Researcher: A helical tyrosine, flanked by aspartates, marks this site on ribosome hibernation promoting factor. The binder is a nanobody, and both chains are numbered sequentially, without an antibody scheme.

The target is: MKIIISGKQLKITDAIKNYTEEKVSKISKYSDAITEIDVVLTVEDTKSEGPVHKADGLVYASGTKIKIEAENKDLYAAIDDLSDRLERQVRKYKEKQKDYNKKGSR

The starting nanobody is: DVQLVESGGGLVQPGGSLRLSCAASGRTSSIITMGWFRQAPGKEREFIGAIDLDLGSTYYALSEKGRFTISRDNSKNTLYLQMNSLRPEDTAVYYCAAARPGRFSEDRVNYWGQGTLVTVSS

Predicted structure:
């Protein structure tokens, strides 16, 4: 499984890279069909509330794409939310695979 | 081992201004976030705002309406809280906080200062 992390208007520091990889890599334990996860981290200024950080994830699984977006004023909180949402969506994907296949056919 | 020492608290009249300082010392290289909390008498400690030390971005609690500004002096390893248009309800002990990488919340703070008292009264 390949994890690609990039920034838009935001420097990807070692701390950001390591934290994002740690949080996102855990979804591979729910499905072997995942080949790549692309994470784009962005900062956007708002008129009234200052900068907002966005964490956008795109998971490639067996010809399907799962796209999740999260945002927070705290970048690390946005990454946490992205990881949680990705986990939920990958679990939903795995449940659909069980509907097509017997338990032992993984 | 990180030590945080706040200073600058005191008595100020309503409408006044005050700048708090937090000097950080020790093994600060692992700290990614610093910020401020406060605790008014009889209340739970509440988040004011934080700064990401690598990115320089600041953010504030939703309840803060632009009266407070967080900044730092890299040459002195010092965090500041500028407080303007102070009101009696701003009376509290103000705490400096620092954390390693991760979400910045009270339960995830790694290092706390001792606090500095701010009293806003006529």
């Amino acid at each position: 499984m390949k994890i690609i992390i990039s920034g838009k208007q935001l420097k990807i520091t070692d701390a950001i890279k390591n934290y994002t990889e740690e949080k996102v890599s855990k979804i591979s334990k729910y499905s072997d069909a995942i080949t790549e996860i692309d994470v784009v981290l962005t900062v956007e200024d708002t008129k009234s509330e200052g900068p907002v950080h966005k964490a956008d994830g795109l998971v490639y699984a067996s010809g399907t794409k799962i796209k999740i977006e999260a945002e927070n004023k705290d970048l690390y909180a946005a990454i946490d939310d992205l990881s949680d949402r990705l986990e939920r969506q990958v679990r939903k994907y795995k449940e659909k695979q069980k509907d097509y296949n017997k338990k032992g056919s993984r | 081992d990180v030590q945080l020492v706040e200073s600058g608290g005191g008595l100020v009249q309503p409408g006044g201004s005050l700048r708090l300082s937090c000097a950080a010392s020790g093994r600060t290289s692992s700290i990614i976030t610093m910020g401020w909390f406060r605790q008014a008498p009889g209340k739970e400690r509440e988040f004011i705002g934080a700064i990401d030390l690598d990115l320089g971005s600041t953010y504030y609690a939703l309840s803060e309406k632009g009266r407070f500004t967080i900044s730092r002096d890299n040459s002195k390893n010092t965090l500041y809280l500028q407080m303007n248009s102070l009101r009696p309800e701003d009376t509290a002990v103000y705490y400096c906080a620092a954390a390693r990488p991760g979400r910045f919340s009270e339960d995830r703070v790694n290092y706390w200062g001792q606090g500095t008292l701010v009293t806003v009264s006529s």

How do they meet?

Modeller: The structures, and every verdict on whether binding rises, falls or holds, are computed rather than measured. That tyrosine is the target's Tyr76. The binder's Ile32, in CDR1, rests against it and target Ala15. In CDR2, Asp54 and Leu55 meet target Thr13 and Ile16 respectively, while Tyr59 lies against target Lys73 and Asp74, hydrogen bonding to the latter. In CDR3, Pro101 touches target Tyr76, Arg103 contacts target Ala77 and forms a salt bridge with Asp80, and Phe104 makes a backbone hydrogen bond with target Asp74.

Researcher: With that design as the incumbent, what does the first round, L55M+P101V, do?

Modeller: It ranks far lower. Leu55 and Pro101 cover target Ile16 and Tyr76, whereas the variant cannot be placed reliably. Both replacements are hydrophobic, so shape or proline's rigidity may matter, but the mutations cannot be judged separately.

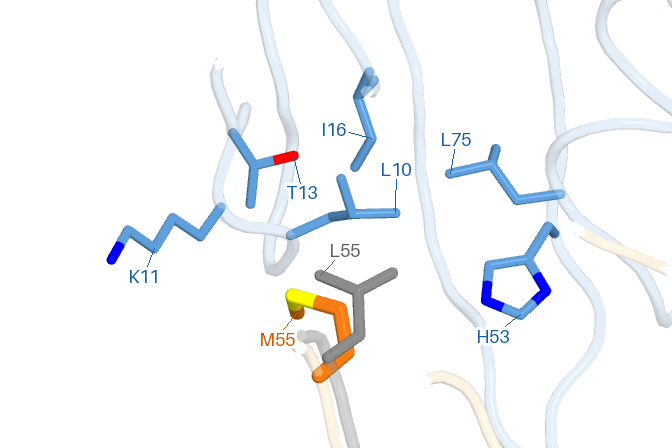
L55M overlaid on the earlier pose near target Leu10 and Ile16, with the old side chain gray, the new one orange and target residues blue. Dashes in these pictures mark polar contacts in a single prediction; the discussion ignores those that don't recur across predictions.

Researcher: What about Y59Q+G102F?

Modeller: That ranks far worse, with no dependable pose. Glutamine removes the ring lying against target Lys73 and Asp74. Gly102 in CDR3 only grazes target Tyr19 and Tyr76, and a phenylalanine might crowd them or distort the loop.

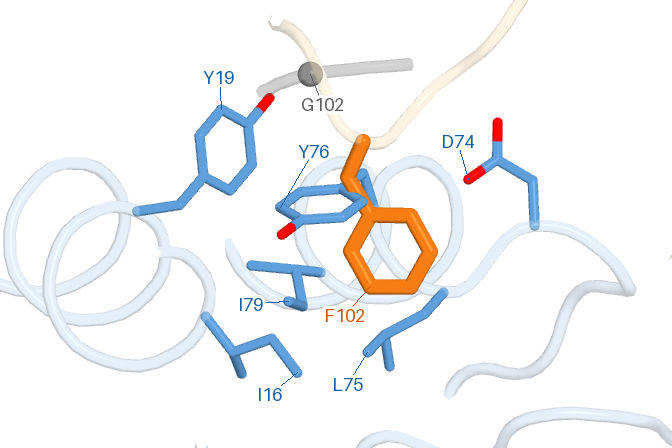
G102F overlaid on the earlier pose near target Tyr19 and Tyr76.

Researcher: And D54S+Y59M?

Modeller: The pair is expected to hurt greatly. It shortens the side chain at target Thr13 and removes the ring and hydroxyl at target Asp74. No convincing complex emerges to show which loss matters more.

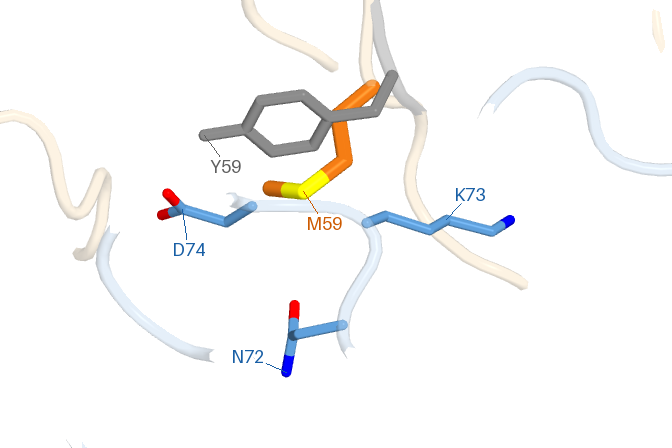
Y59M overlaid on the earlier pose beside target Lys73 and Asp74.

Researcher: How does S57Y+Y59F fare?

Modeller: It ranks higher and becomes the incumbent. Ser57 in CDR2 hardly reaches target Pro51 and His53, but tyrosine lies against both and Val43, a patch on the target's strands. Phe59 stays against target Lys73 and Asp74 without the hydrogen bond, and the binder's Leu55 loosens from target Ile16. Covering the strands plausibly outweighs those losses, though either mutation could contribute.

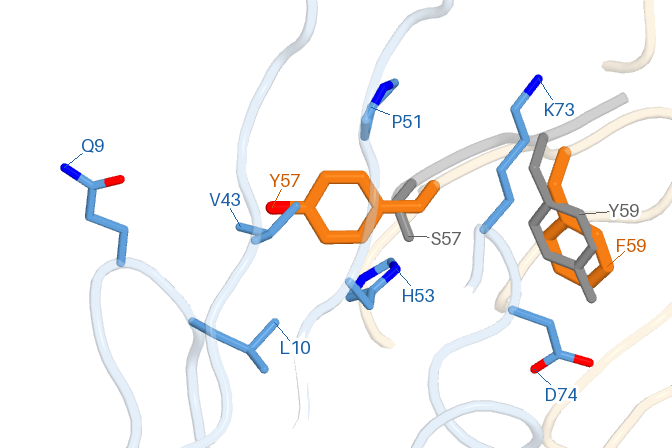
S57Y+Y59F with target Val43, Pro51, His53, Lys73 and Asp74.

Researcher: From there, what does D54L+Y57F give?

Modeller: A design that ranks far lower and has no trustworthy pose. Leucine replaces an aspartate that brushes target Thr13, and the ring on the strand patch loses its hydroxyl. Both remove polar groups, but the contacts do not explain so large a drop.

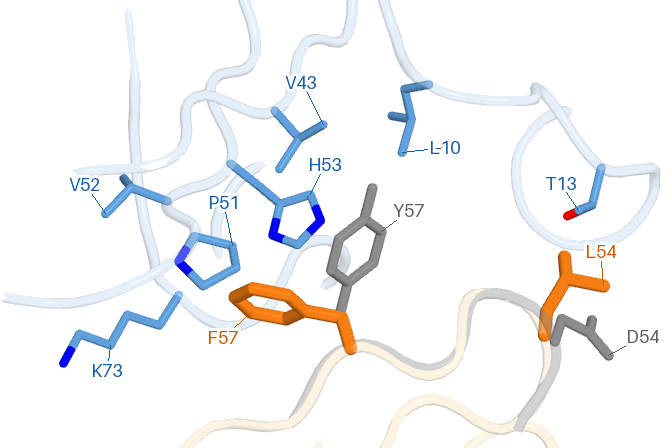
D54L+Y57F overlaid on the earlier pose near target Thr13, Pro51 and His53.

Researcher: What happens with L55E+Y57V?

Modeller: It ranks far worse, and its placement is uncertain. Leu55 lightly touches a stretch including target Leu10 and Ile16, probably poor company for a charge. Valine may also be too short to span the strand patch as Tyr57 does.

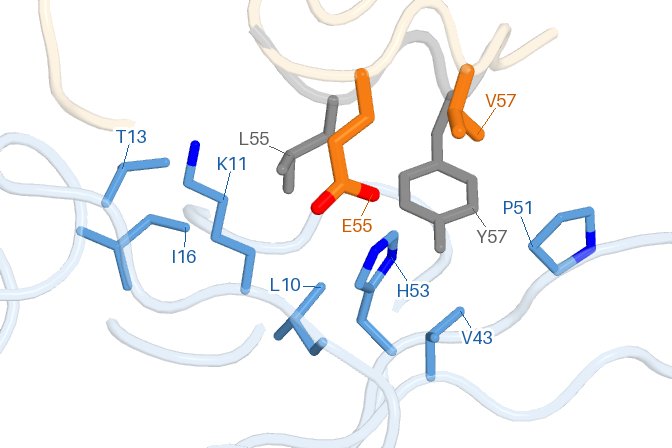
L55E+Y57V overlaid on the earlier pose near target Leu10, Ile16 and Pro51.

Researcher: And Y57I+R103Y?

Modeller: This also ranks far lower, without a settled pose. Isoleucine lacks the flat ring that covers target Val43, Pro51 and His53, while tyrosine cannot reproduce arginine's salt bridge to target Asp80. Either could account for it.

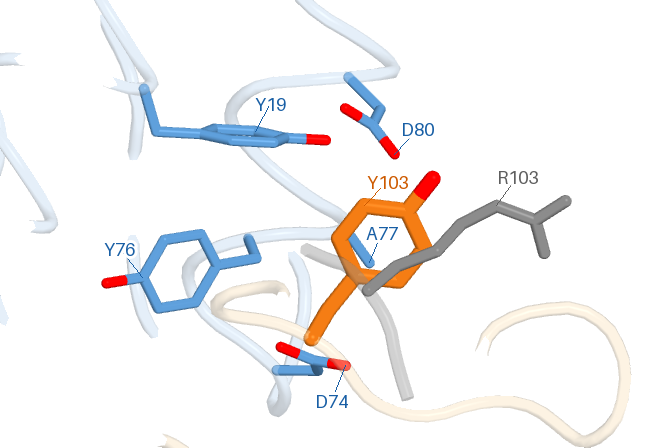
R103Y overlaid on the earlier pose near target Ala77 and Asp80.

Researcher: What does F59E do alone?

Modeller: It is expected to hurt badly. Phe59 rests on target Lys73 and Asp74, and the glutamate variant finds no reliable placement. An acid might seem suited to the lysine, but it sacrifices the ring's surface and may repel the aspartate.

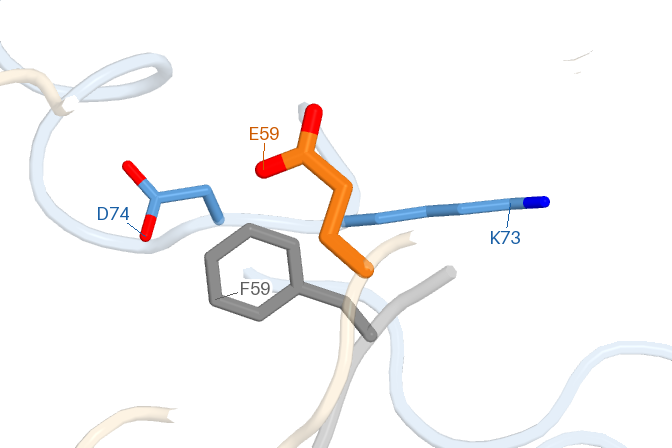
F59E with target Lys73 and Asp74.

Researcher: How about R103Y+F104Y in CDR3?

Modeller: That ranks far worse, and the complex is poorly defined. The charge that pairs with target Asp80 is gone. Phe104's backbone hydrogen bond with target Asp74 could in principle survive, though the added hydroxyl may carry its own cost.

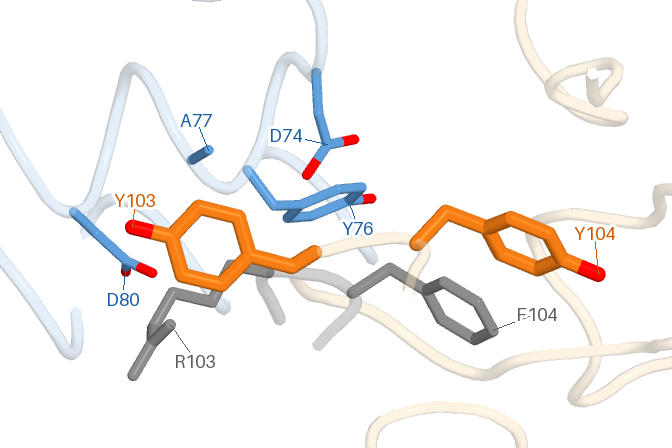
R103Y+F104Y with target Asp74, Ala77 and Asp80.

Researcher: What comes of D52N?

Modeller: It ranks better and is carried forward. This CDR2 position only skims target Tyr76, before and after. Elsewhere, the binder's Leu55 regains target Ile16, and Tyr57 leaves target Val43 and Pro51 to touch and hydrogen bond with Asp74. Asparagine is similar in size to aspartate but neutral, so it may ease repulsion from an acidic surface or let the loop settle differently.

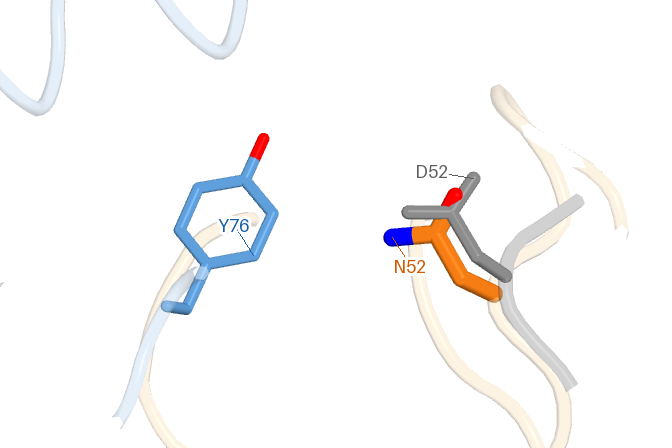
D52N beside target Tyr76.

Researcher: On that incumbent, what about I32Y+F59Y?

Modeller: It ranks far lower. Tyr32 keeps isoleucine's contact with target Ala15 but loses Tyr76. Tyr59 restores a hydrogen bond to target Asp74, while the binder's Tyr57 shifts its packing from that aspartate to target Pro51. A bulky ring may fit poorly at position 32, and the added bond does not rescue the pair.

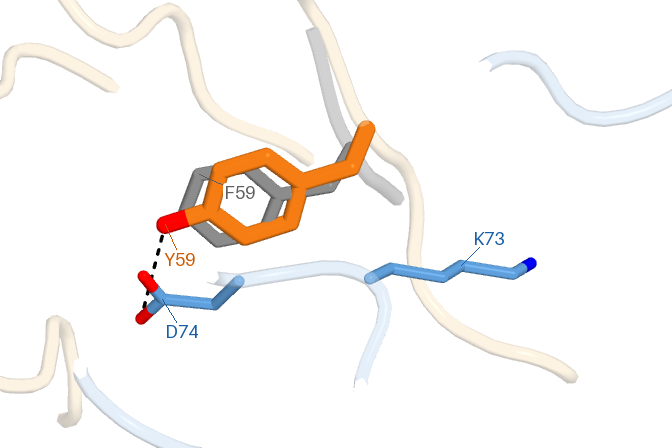
F59Y with target Lys73 and Asp74.

Researcher: And F59N?

Modeller: It ranks far worse. Asparagine still touches target Lys73 but no longer Asp74. The binder's Tyr57 also lets go of that aspartate, loses its hydrogen bond to the backbone of target Leu75, and returns to Val43 and Pro51. This suggests that the ring at 59 both covers the target's loop and influences where its neighbour sits.

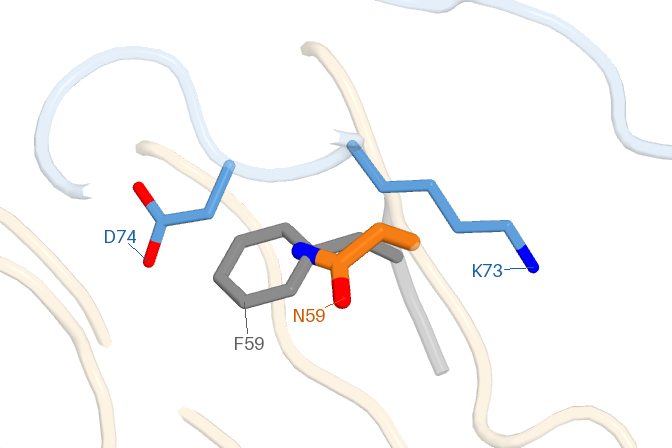
F59N with target Lys73 and Asp74.

Researcher: What if the round is F59N+G102Y?

Modeller: It ranks far below the incumbent too, now with no credible pose. Besides losing the ring at 59, it puts a large side chain where glycine just brushes target Tyr19, Asp74 and Tyr76. Crowding is plausible, but F59N is already costly alone.

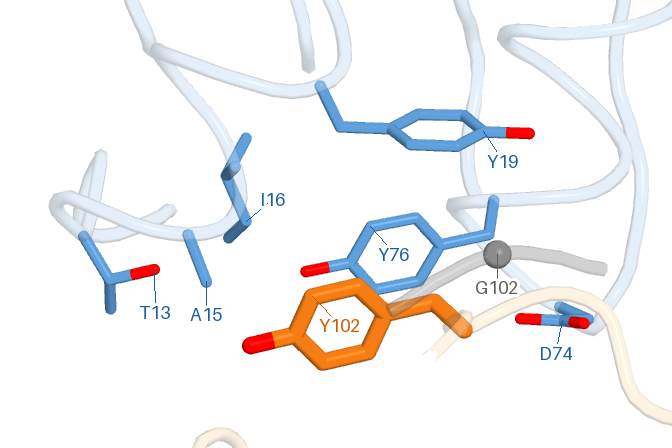
G102Y overlaid on the earlier pose near target Tyr19, Asp74 and Tyr76.

Researcher: Where does Y57K+P101M land?

Modeller: Far lower in the ranking, with its placement unresolved. In the incumbent, Tyr57 lies against target His53 and Asp74, hydrogen bonding to Asp74 and the Leu75 backbone, and Pro101 meets target Tyr76. Flexible chains may substitute poorly for these rigid rings.

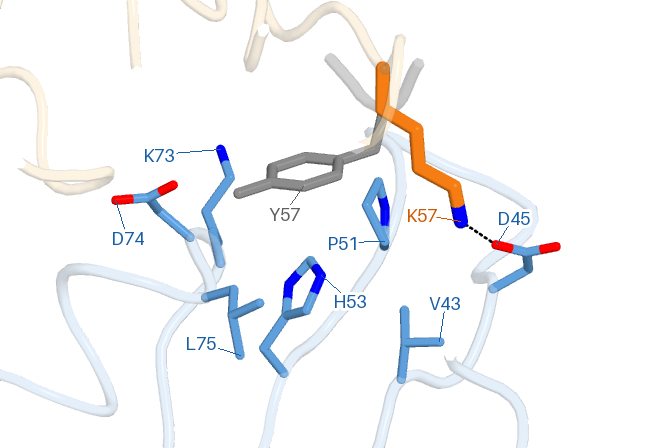
Y57K with target His53, Asp74 and Leu75.

Researcher: And Y57F+F59Y, which moves a hydroxyl between the rings?

Modeller: That ranks worse. Phe57 cannot make the hydrogen bonds to target Asp74 and Leu75, and sits on Val43, Pro51 and His53. Tyr59 gains a bond to target Asp74. With both rings present, the hydroxyl appears better placed at 57 than at 59.

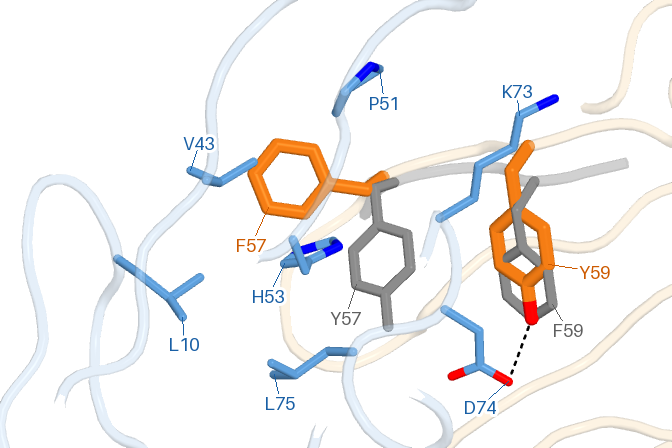
Y57F+F59Y with target Val43, Pro51, His53 and Asp74.

Researcher: What does L55T+S105T do?

Modeller: It is expected to help, and both mutations enter the incumbent. Leu55 presses on target Leu10 and Ile16, whereas the smaller threonine only grazes them and Leu75. Position 105 in CDR3 has no consistent target contact either way. The binder's Asn52 and Asp54 now close on target Tyr76, Asp54 with a hydrogen bond, while Tyr57 gives up target Asp74 and Leu75. Less bulk at 55 may let CDR2 resettle, though an indirect effect of Thr105 is also possible.

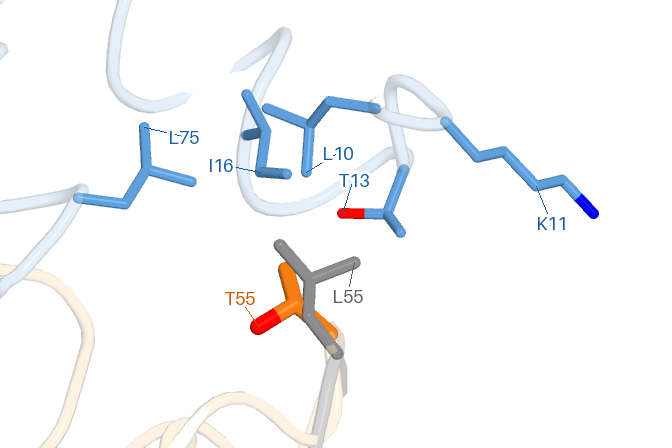
L55T with target Leu10, Ile16 and Leu75.

Researcher: How does I32K+R103Y compare?

Modeller: It ranks far worse and cannot be positioned with confidence. In this incumbent, Arg103 forms salt bridges with target Asp80 and Asp81, which tyrosine cannot do. Lysine meanwhile brings a charge to the largely nonpolar contact with target Ala15 and Tyr76. Both could be costly.

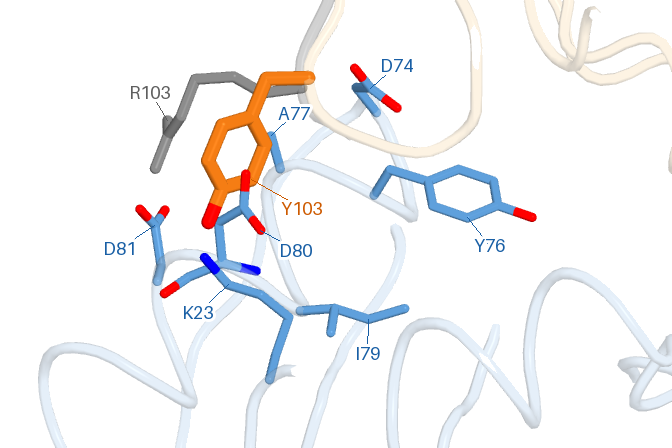
R103Y overlaid on the earlier pose near target Ala77, Asp80 and Asp81.

Researcher: What about Y57F+F59M?

Modeller: It ranks far lower. Phe57 keeps the strand patch and adds target Leu10, and Met59 still meets target Lys73 and Asp74. However, the binder's Asn52 and Asp54 no longer pack against target Tyr76, and Arg103 loses its backbone hydrogen bond with target Asp80. The cost may lie in how the whole nanobody is seated.

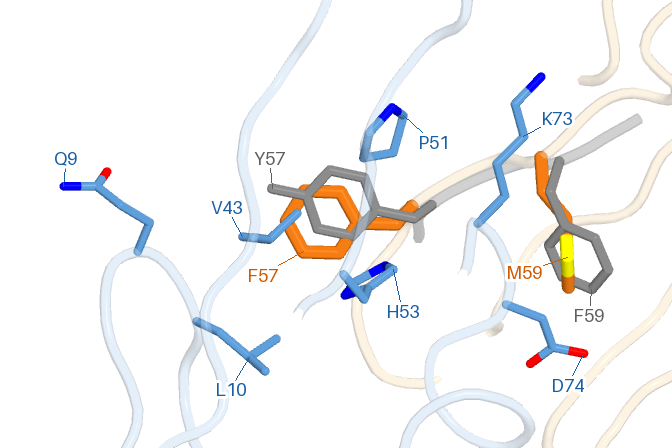
Y57F+F59M with target Leu10, Pro51, His53, Lys73 and Asp74.

Researcher: And R103G+F104Y?

Modeller: That is expected to hurt severely, and no reliable pose results. Glycine removes the side chain that reaches target Ala77, Asp80 and Asp81, and may loosen the loop holding Phe104's backbone bond with target Asp74. The share due to F104Y is unknown.

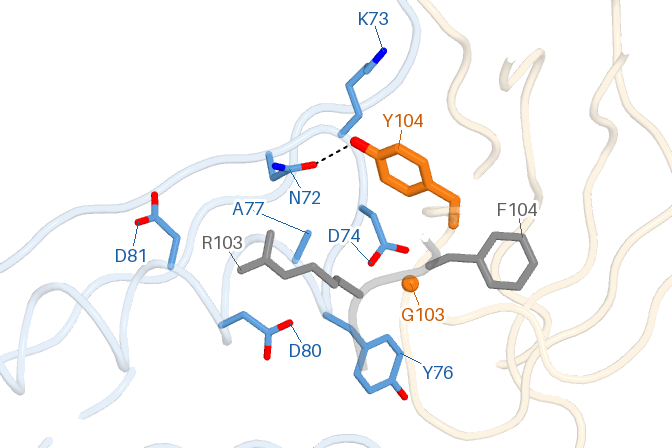
R103G+F104Y with target Asp74, Ala77, Asp80 and Asp81.

Researcher: Which design ranks highest overall?

Modeller: The one carrying D52N+L55T+S57Y+Y59F+S105T. It ranks far better than the start, and its interface is predicted with confidence.

Its sequence is: DVQLVESGGGLVQPGGSLRLSCAASGRTSSIITMGWFRQAPGKEREFIGAINLDTGYTFYALSEKGRFTISRDNSKNTLYLQMNSLRPEDTAVYYCAAARPGRFTEDRVNYWGQGTLVTVSS

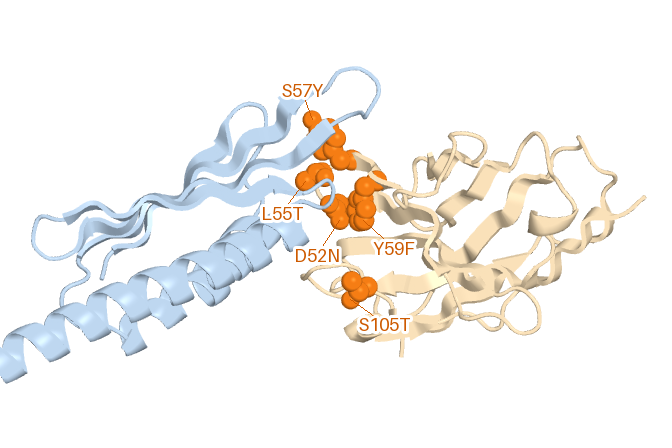
The whole final complex, with the target pale blue, the binder pale orange and side chains that differ from the start as orange spheres.

Researcher: So what does this target want from a binder?

Modeller: The predictions favor surrounding target Tyr76 with compact side chains: nonpolar Ile32 and Pro101, neutral Asn52, and Asp54, which hydrogen bonds to both that tyrosine and target Thr13. They favor two rings in CDR2, tyrosine at 57 over target Val43, Pro51 and His53, and phenylalanine at 59 against target Lys73 and Asp74. In CDR3, they favor a positive Arg103 facing target Asp80 and Asp81, with Phe104 keeping its backbone bond to target Asp74. Threonines at 55 and 105 are favored as a pair.

The clearest things to avoid, from single mutations, are glutamate or asparagine at 59 and aspartate at 52. Designs that lose Arg103 or Tyr57, enlarge Gly102, or replace Ile32 or Pro101 also rank lower, but those mutations always come with another, so their individual costs to predicted binding remain inferences.